# Binding a helical face of a Mesorhizobium DUF982 protein

The binder covers a mostly helical surface on a DUF982 domain-containing protein from Mesorhizobium. Leucines and a histidine run across the middle of this surface, with arginines and other polar residues around its edges.

Target sequence: MENNRFETPVTVKSATAGPNQLLRSAREASDYLLNSWPGKRSPKHREALQACHDALAGDKPAMNARRAFIAAAREVNVFVSDKAPA

Starting minibinder, 91 residues: SDEELDSEEGRNYSTLGVLGALLEVLDPLRAAAKSGDRARLVRVVRAIFRRMAEESAKRNPRYSAALRRFAKSERILGEAADIVEKMFADD

Backbone model:
């Protein structure tokens, strides 16, 4: 299960009016994709779900899920940062 | 127990189960989600979890055991059904 953690978190816009969200794992990214996603189910959204699934299953590295999630998040304008916070 | 279901491993496996179900692109799951028939949707999710448990028994017996427990938990099935309904709401 630690294999699903991101080496560096991803910051995205909150689904509510609150502060930005920090996502530290494929599970957290999955929860966002499933529960907080503002757009339609695009091919990039599906690719991110698949990559997060594979990371949680232990079949592929968490970095693959991180990259796919960022690509999907950029497409729907929820991406904020791929850098560690200060 | 509910403690096992709510552990970090339990939460990871329940998320994995929901992702697996959604990624199979199952017409019965979509039809049930859009029908407004909650009991039908829960039955379909339960059947998918049971099938996925059978498929994973050799490769990942802990995940397989978790899926079997999820299929017997009305709380977990309800949470999964809520997520599935939300995912098809925009279609």
């Amino acid at each position: 299960m630690e294999n699903n953690r991101f080496e560096t978190p991803v910051t995205v816009k909150s689904a509510t009016a609150g502060p930005n969200q920090l996502l530290r794992s494929a599970r957290e990214a999955s929860d966002y994709l499933l529960n907080s996603w503002p757009g339609k189910r695009s091919p990039k959204h599906r690719e991110a779900l698949q990559a997060c699934h594979d990371a949680l299953a232990g079949d592929k590295p968490a970095m693959n899920a991180r990259r796919a999630f960022i690509a999907a998040a950029r497409e729907v304008n929820v991406f904020v940062s791929d850098k560690a916070p200060a | 127990s509910d403690e096992e279901l709510d552990s970090e491993e339990g939460r990871n496996y329940s998320t994995l189960g929901v992702l697996g179900a959604l990624l199979e692109v199952l017409d019965p799951l979509r039809a049930a989600a859009k029908s407004g028939d909650r009991a039908r949707l829960v039955r379909v999710v339960r059947a998918i979890f049971r099938r996925m448990a059978e498929e994973s028994a050799k490769r990942n017996p802990r995940y397989s055991a978790a899926l079997r427990r999820f299929a017997k938990s009305e709380r977990i099935l309800g949470e999964a059904a809520d997520i599935v309904e939300k995912m098809f709401a925009d279609d």

The binder's second helix lays L16, L19 and L23 across target residues that include L34, L49, H53 and L56. Its sixth helix brings I83 and M87 against target L34.

All structures and outcomes here are computed predictions, and no binding has been measured. Each mutant is made from, and compared with, the parent, meaning the best design so far. Substitutions are always in the binder.

## The flanks at target R27 and R41

If R11Q is introduced, the predicted verdict for binding is improvement. Binder R11 lies against target R27, putting like charges together. Glutamine keeps the contact without the charge, which probably relieves repulsion. A salt bridge also appears between binder D91 and target R41. This mutant becomes the parent.

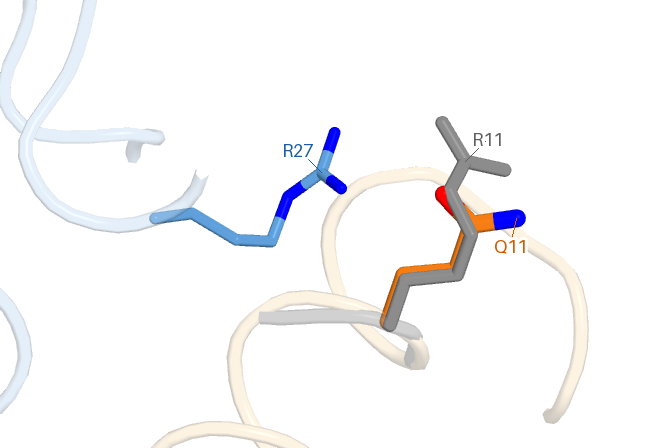
R11Q beside target R27, with the old side chain gray, the new one orange and target residues blue. Throughout, dashed lines are the polar contacts of just the one model drawn; some don't hold up in repeat predictions, and the text doesn't count them.

Here N12F+M87Q is examined. Predicted binding is greatly diminished. Binder F12 still touches target R27 and L56 but loses asparagine's hydrogen bond to R27, and binder Q11 and T15 lose their contacts. Binder Q87 leaves target H45 and hydrogen-bonds to R41 and the L34 backbone, apparently too little to compensate.

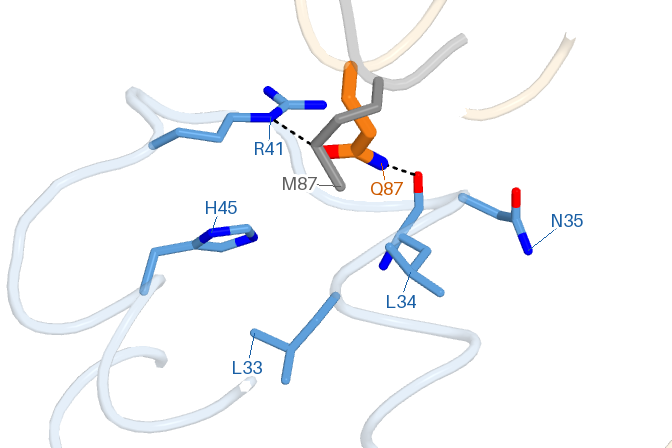
M87Q among target L33, L34, N35, R41 and H45.

Owing to M87Q alone, the modelled complex weakens sharply. Methionine rests against target L34, R41 and H45, whereas glutamine here reaches only L34. In this parent, the lost packing seems costly even with binder N12 intact.

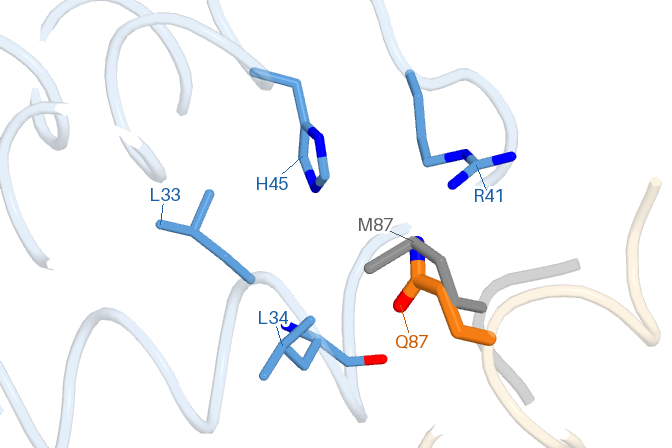
M87Q with target L33, L34, R41 and H45.

## The central patch and its margins

If L16T is introduced, the expected result is severe impairment. Binder L16 covers target H53, L56 and A57, and the mutant has no dependable predicted placement. Threonine, shorter and more polar, probably cannot cover this patch.

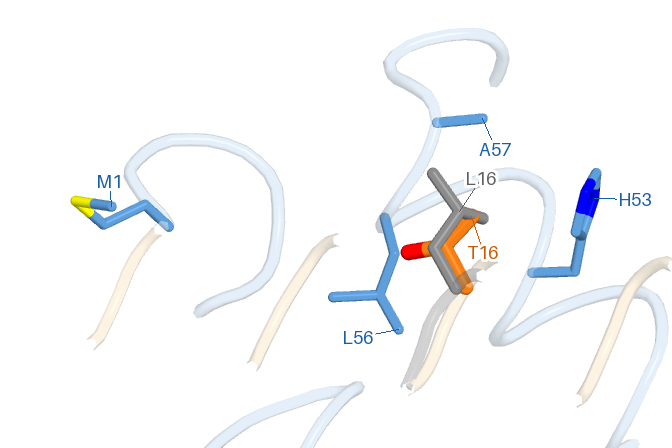
L16T facing target M1, H53, L56 and A57.

Here N12Y+L16K+N60S is examined. Computed binding falls steeply. In the parent, N12 hydrogen-bonds to target R27, L16 covers the central patch and N60 grazes target A57. The mutant's docking is uncertain. Lysine's charge on a largely nonpolar patch is a plausible cause, though it is not tested alone.

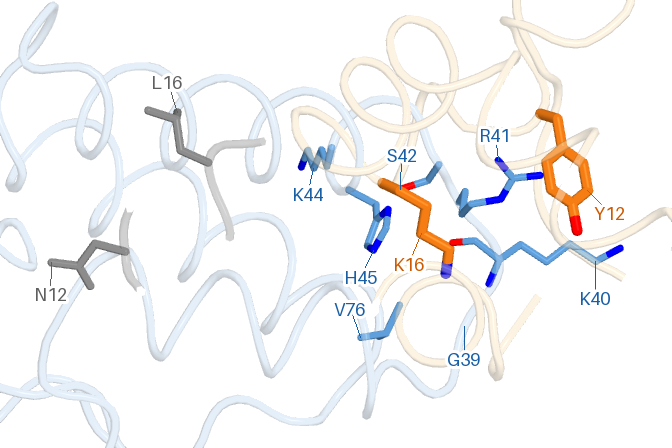
N12Y and L16K, overlaid on the parent's pose, with target residues including K40, R41 and H45.

Owing to E9M+F88W, the predicted complex weakens greatly. Binder E9 only brushes target M1, while F88 leans on target R41. Tryptophan may be too bulky there, but without a reliable arrangement for the mutant, the cause stays open.

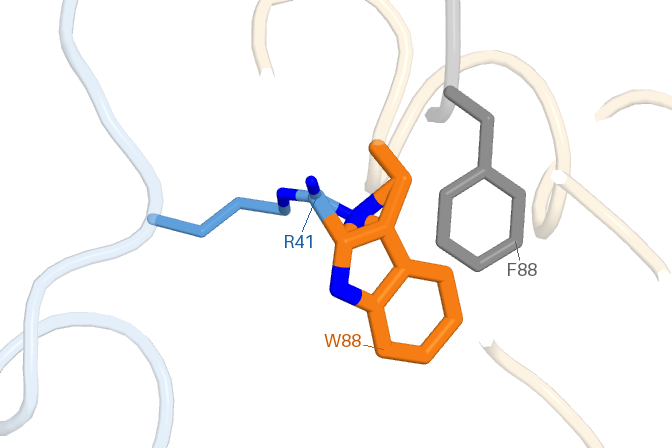
F88W next to target R41.

If L19V+R59Y is introduced, the prediction is a large impairment, with no trustworthy binding mode. Binder L19 nestles among target S30, L34, L49, C52 and H53, whereas binder R59 hardly reaches target D59. The likelier explanation is that the shorter valine leaves this hollow underfilled.

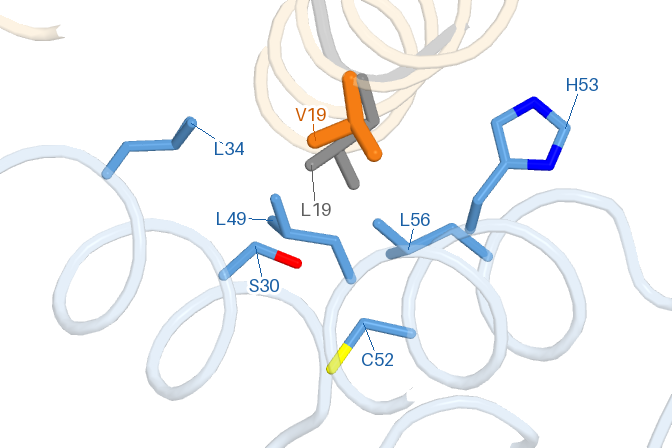
L19V amid target S30, L34, L49, C52 and H53.

## The charged rims

Here M87E is examined. Modelled binding is diminished by it. Glutamate forms a salt bridge with target R41 but gives up methionine's contacts with target L34 and H45. The charge pair apparently does not repay the lost packing.

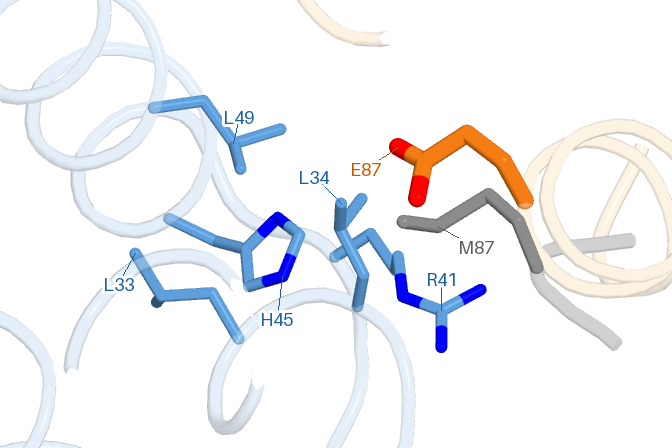
M87E near target L34, R41 and H45.

Owing to N12Q+Y13L, the complex is expected to weaken markedly. The parent's N12 hydrogen-bonds to target R27, and its Y13 touches target M1. The mutant cannot be placed with confidence. Glutamine's extra carbon may misposition the amide, although losing the aromatic ring could also matter.

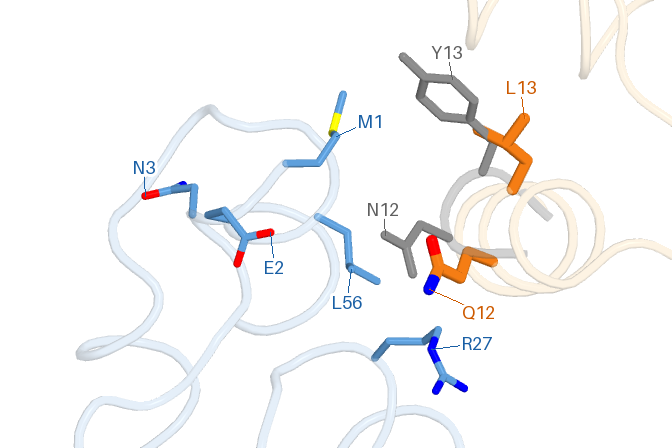
N12Q and Y13L with target M1, R27 and L56.

If L26E+S56A is introduced, the computed verdict is improvement. Binder L26 scarcely meets target R41, but glutamate forms salt bridges with target R41 and R46. Binder position 56 has no lasting target contact before or after. E26 is therefore the probable contributor: unlike E87, it adds a complementary charge with little packing to lose. Both substitutions join R11Q in the parent.

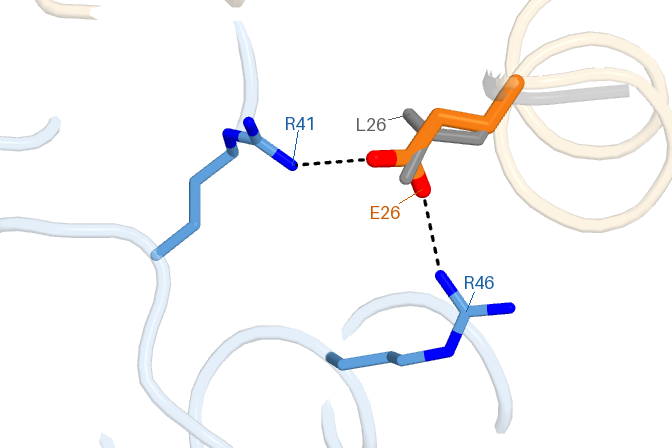
L26E with target R41 and R46.

Here N12E+L16H is examined. Predicted binding is much reduced. Binder E12 touches target R27 without forming a salt bridge, and it loses asparagine's hydrogen bond. Both E12 and binder T15 lose contact with target L56. Binder H16 keeps leucine's partners and hydrogen-bonds to target H53, but burying a polar ring may cost more than that bond returns.

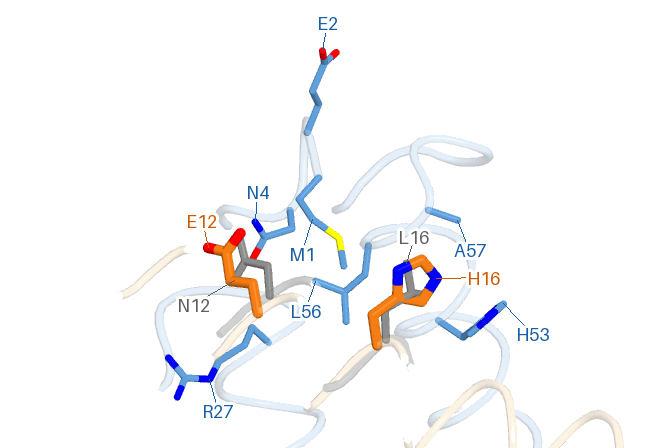
N12E and L16H with target M1, R27, H53, L56 and A57.

## Around target L34, N35 and R41

Owing to V25Y+I83S+M87Q, the modelled complex strengthens. Binder position 83 trades packing against target L34 for a hydrogen bond to N35, and binder V18 now meets L34. Binder Q87 loses methionine's contact with target H45 and its backbone hydrogen bond to R41, but stays against L34 and R41 and hydrogen-bonds to the backbone of target L33 and L34. Binder position 25 makes no persistent target contact in either form.

All three substitutions pass into the parent. M87Q is harmful alone in an earlier parent, so its effect seems to depend on its surroundings, and no single substitution can take the credit.

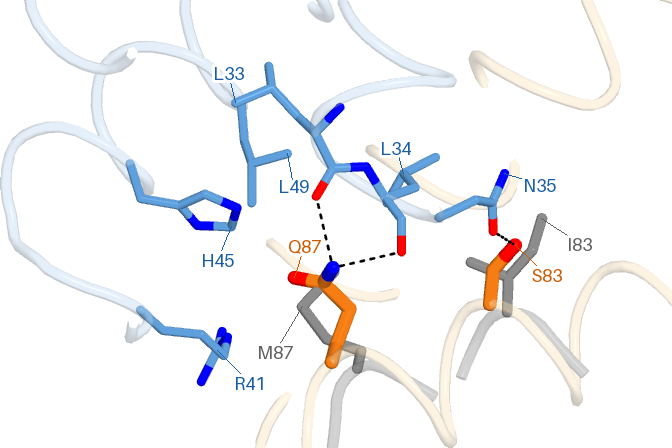
I83S and M87Q around target L33, L34, N35 and R41.

If G20P+S83T+F88D is introduced, heavy impairment is predicted, and the binder's position becomes uncertain. In the parent, G20 skims target H53, S83 hydrogen-bonds to target N35 and F88 lies on target R41. Proline probably distorts the main binding helix, though the other substitutions may share the blame.

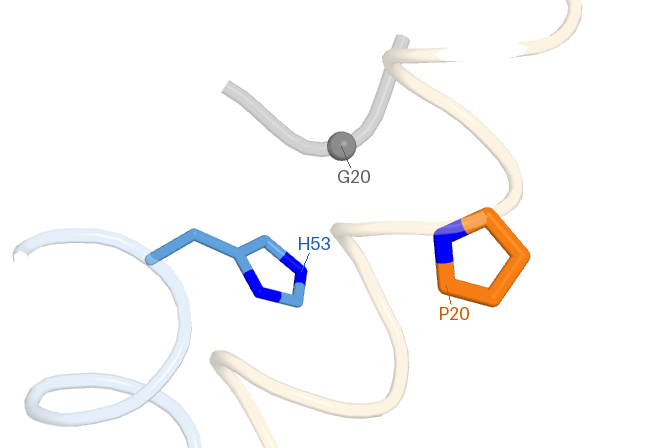
G20P, overlaid on the parent's pose, near target H53.

Here E26Y+F88Q is examined. Expected binding drops sharply, leaving no dependable model of the complex. Tyrosine cannot reproduce glutamate's salt bridges to target R41 and R46, and glutamine removes the ring that rests on R41. Either loss could explain the result.

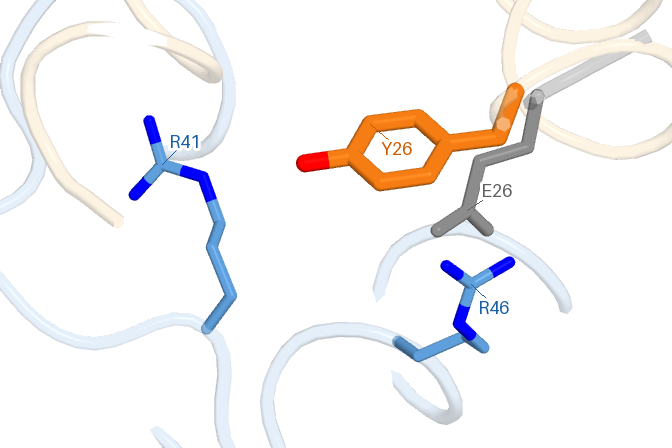
E26Y beside target R41 and R46.

## Along the binder's second helix

With T15M+G17A+S83I, the predicted complex stays about as strong as before. Binder M15 exchanges threonine's hydrogen bond to target D31 for packing against target S30 and D31, while position 17 still lacks a steady contact. Binder I83 regains target L34 and gives up the bond to N35. Binder V18 and L19 lose touch with L34, and Q87 loses its bond to the target L33 backbone. Gains and losses seem to cancel, and the parent is kept.

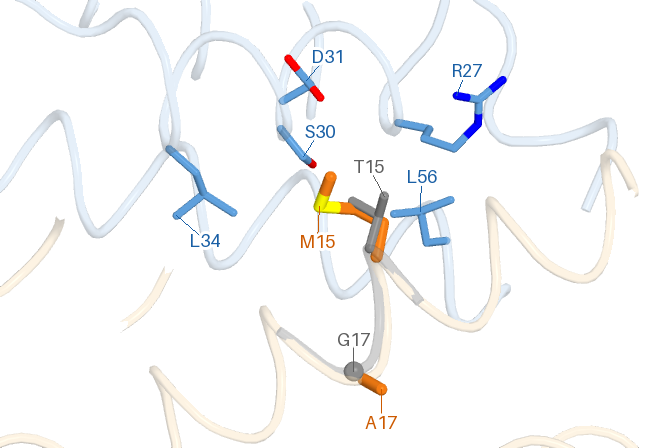
T15M and G17A with target R27, S30, D31, L34 and L56.

If L23E+F88R is introduced, the computed verdict is severe impairment, with no reliable docking. Binder L23 lies against target R46, L49, Q50 and H53, where glutamate would probably be partly buried. Binder R88 would also bring a positive charge to phenylalanine's place beside target R41. The two effects cannot be separated.

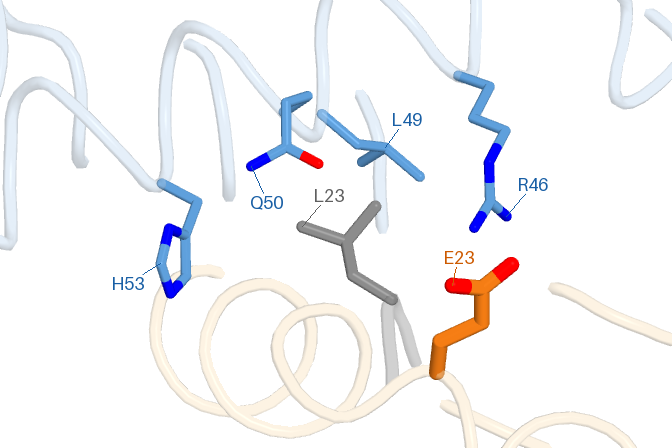
L23E, overlaid on the parent's pose, with target R46, L49, Q50 and H53.

## The whole interface

The best design is R11Q+V25Y+L26E+S56A+I83S+M87Q. It is predicted to bind far better than the start, and its interface is modelled with confidence.

Final sequence: SDEELDSEEGQNYSTLGVLGALLEYEDPLRAAAKSGDRARLVRVVRAIFRRMAEEAAKRNPRYSAALRRFAKSERILGEAADSVEKQFADD

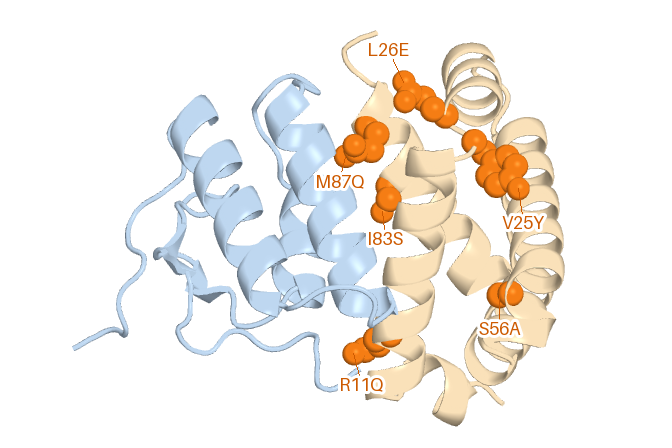
The final complex, with the target pale blue, the binder pale orange and side chains that differ from the start as orange spheres.

The predictions favor an unbroken helix with leucines at binder positions 16, 19 and 23, covering the patch around target L49, H53 and L56. Beside target R27, they favor neutral amides: glutamine at 11 and a hydrogen-bonding asparagine at 12. At the opposite rim, they favor glutamate at 26 to pair with target R41 and R46, and phenylalanine at 88 against R41. Binder positions 83 and 87 can offer nonpolar packing or hydrogen bonds around target L34 and N35, but glutamine at 87 is favored only alongside other changes.

The predictions argue against shortening the central leucines or making them polar, putting proline in the binding helix, and adding positive charge near the target's arginines. Much of this is inferred from combined substitutions, and a new hydrogen bond or salt bridge should always be weighed against the packing it replaces.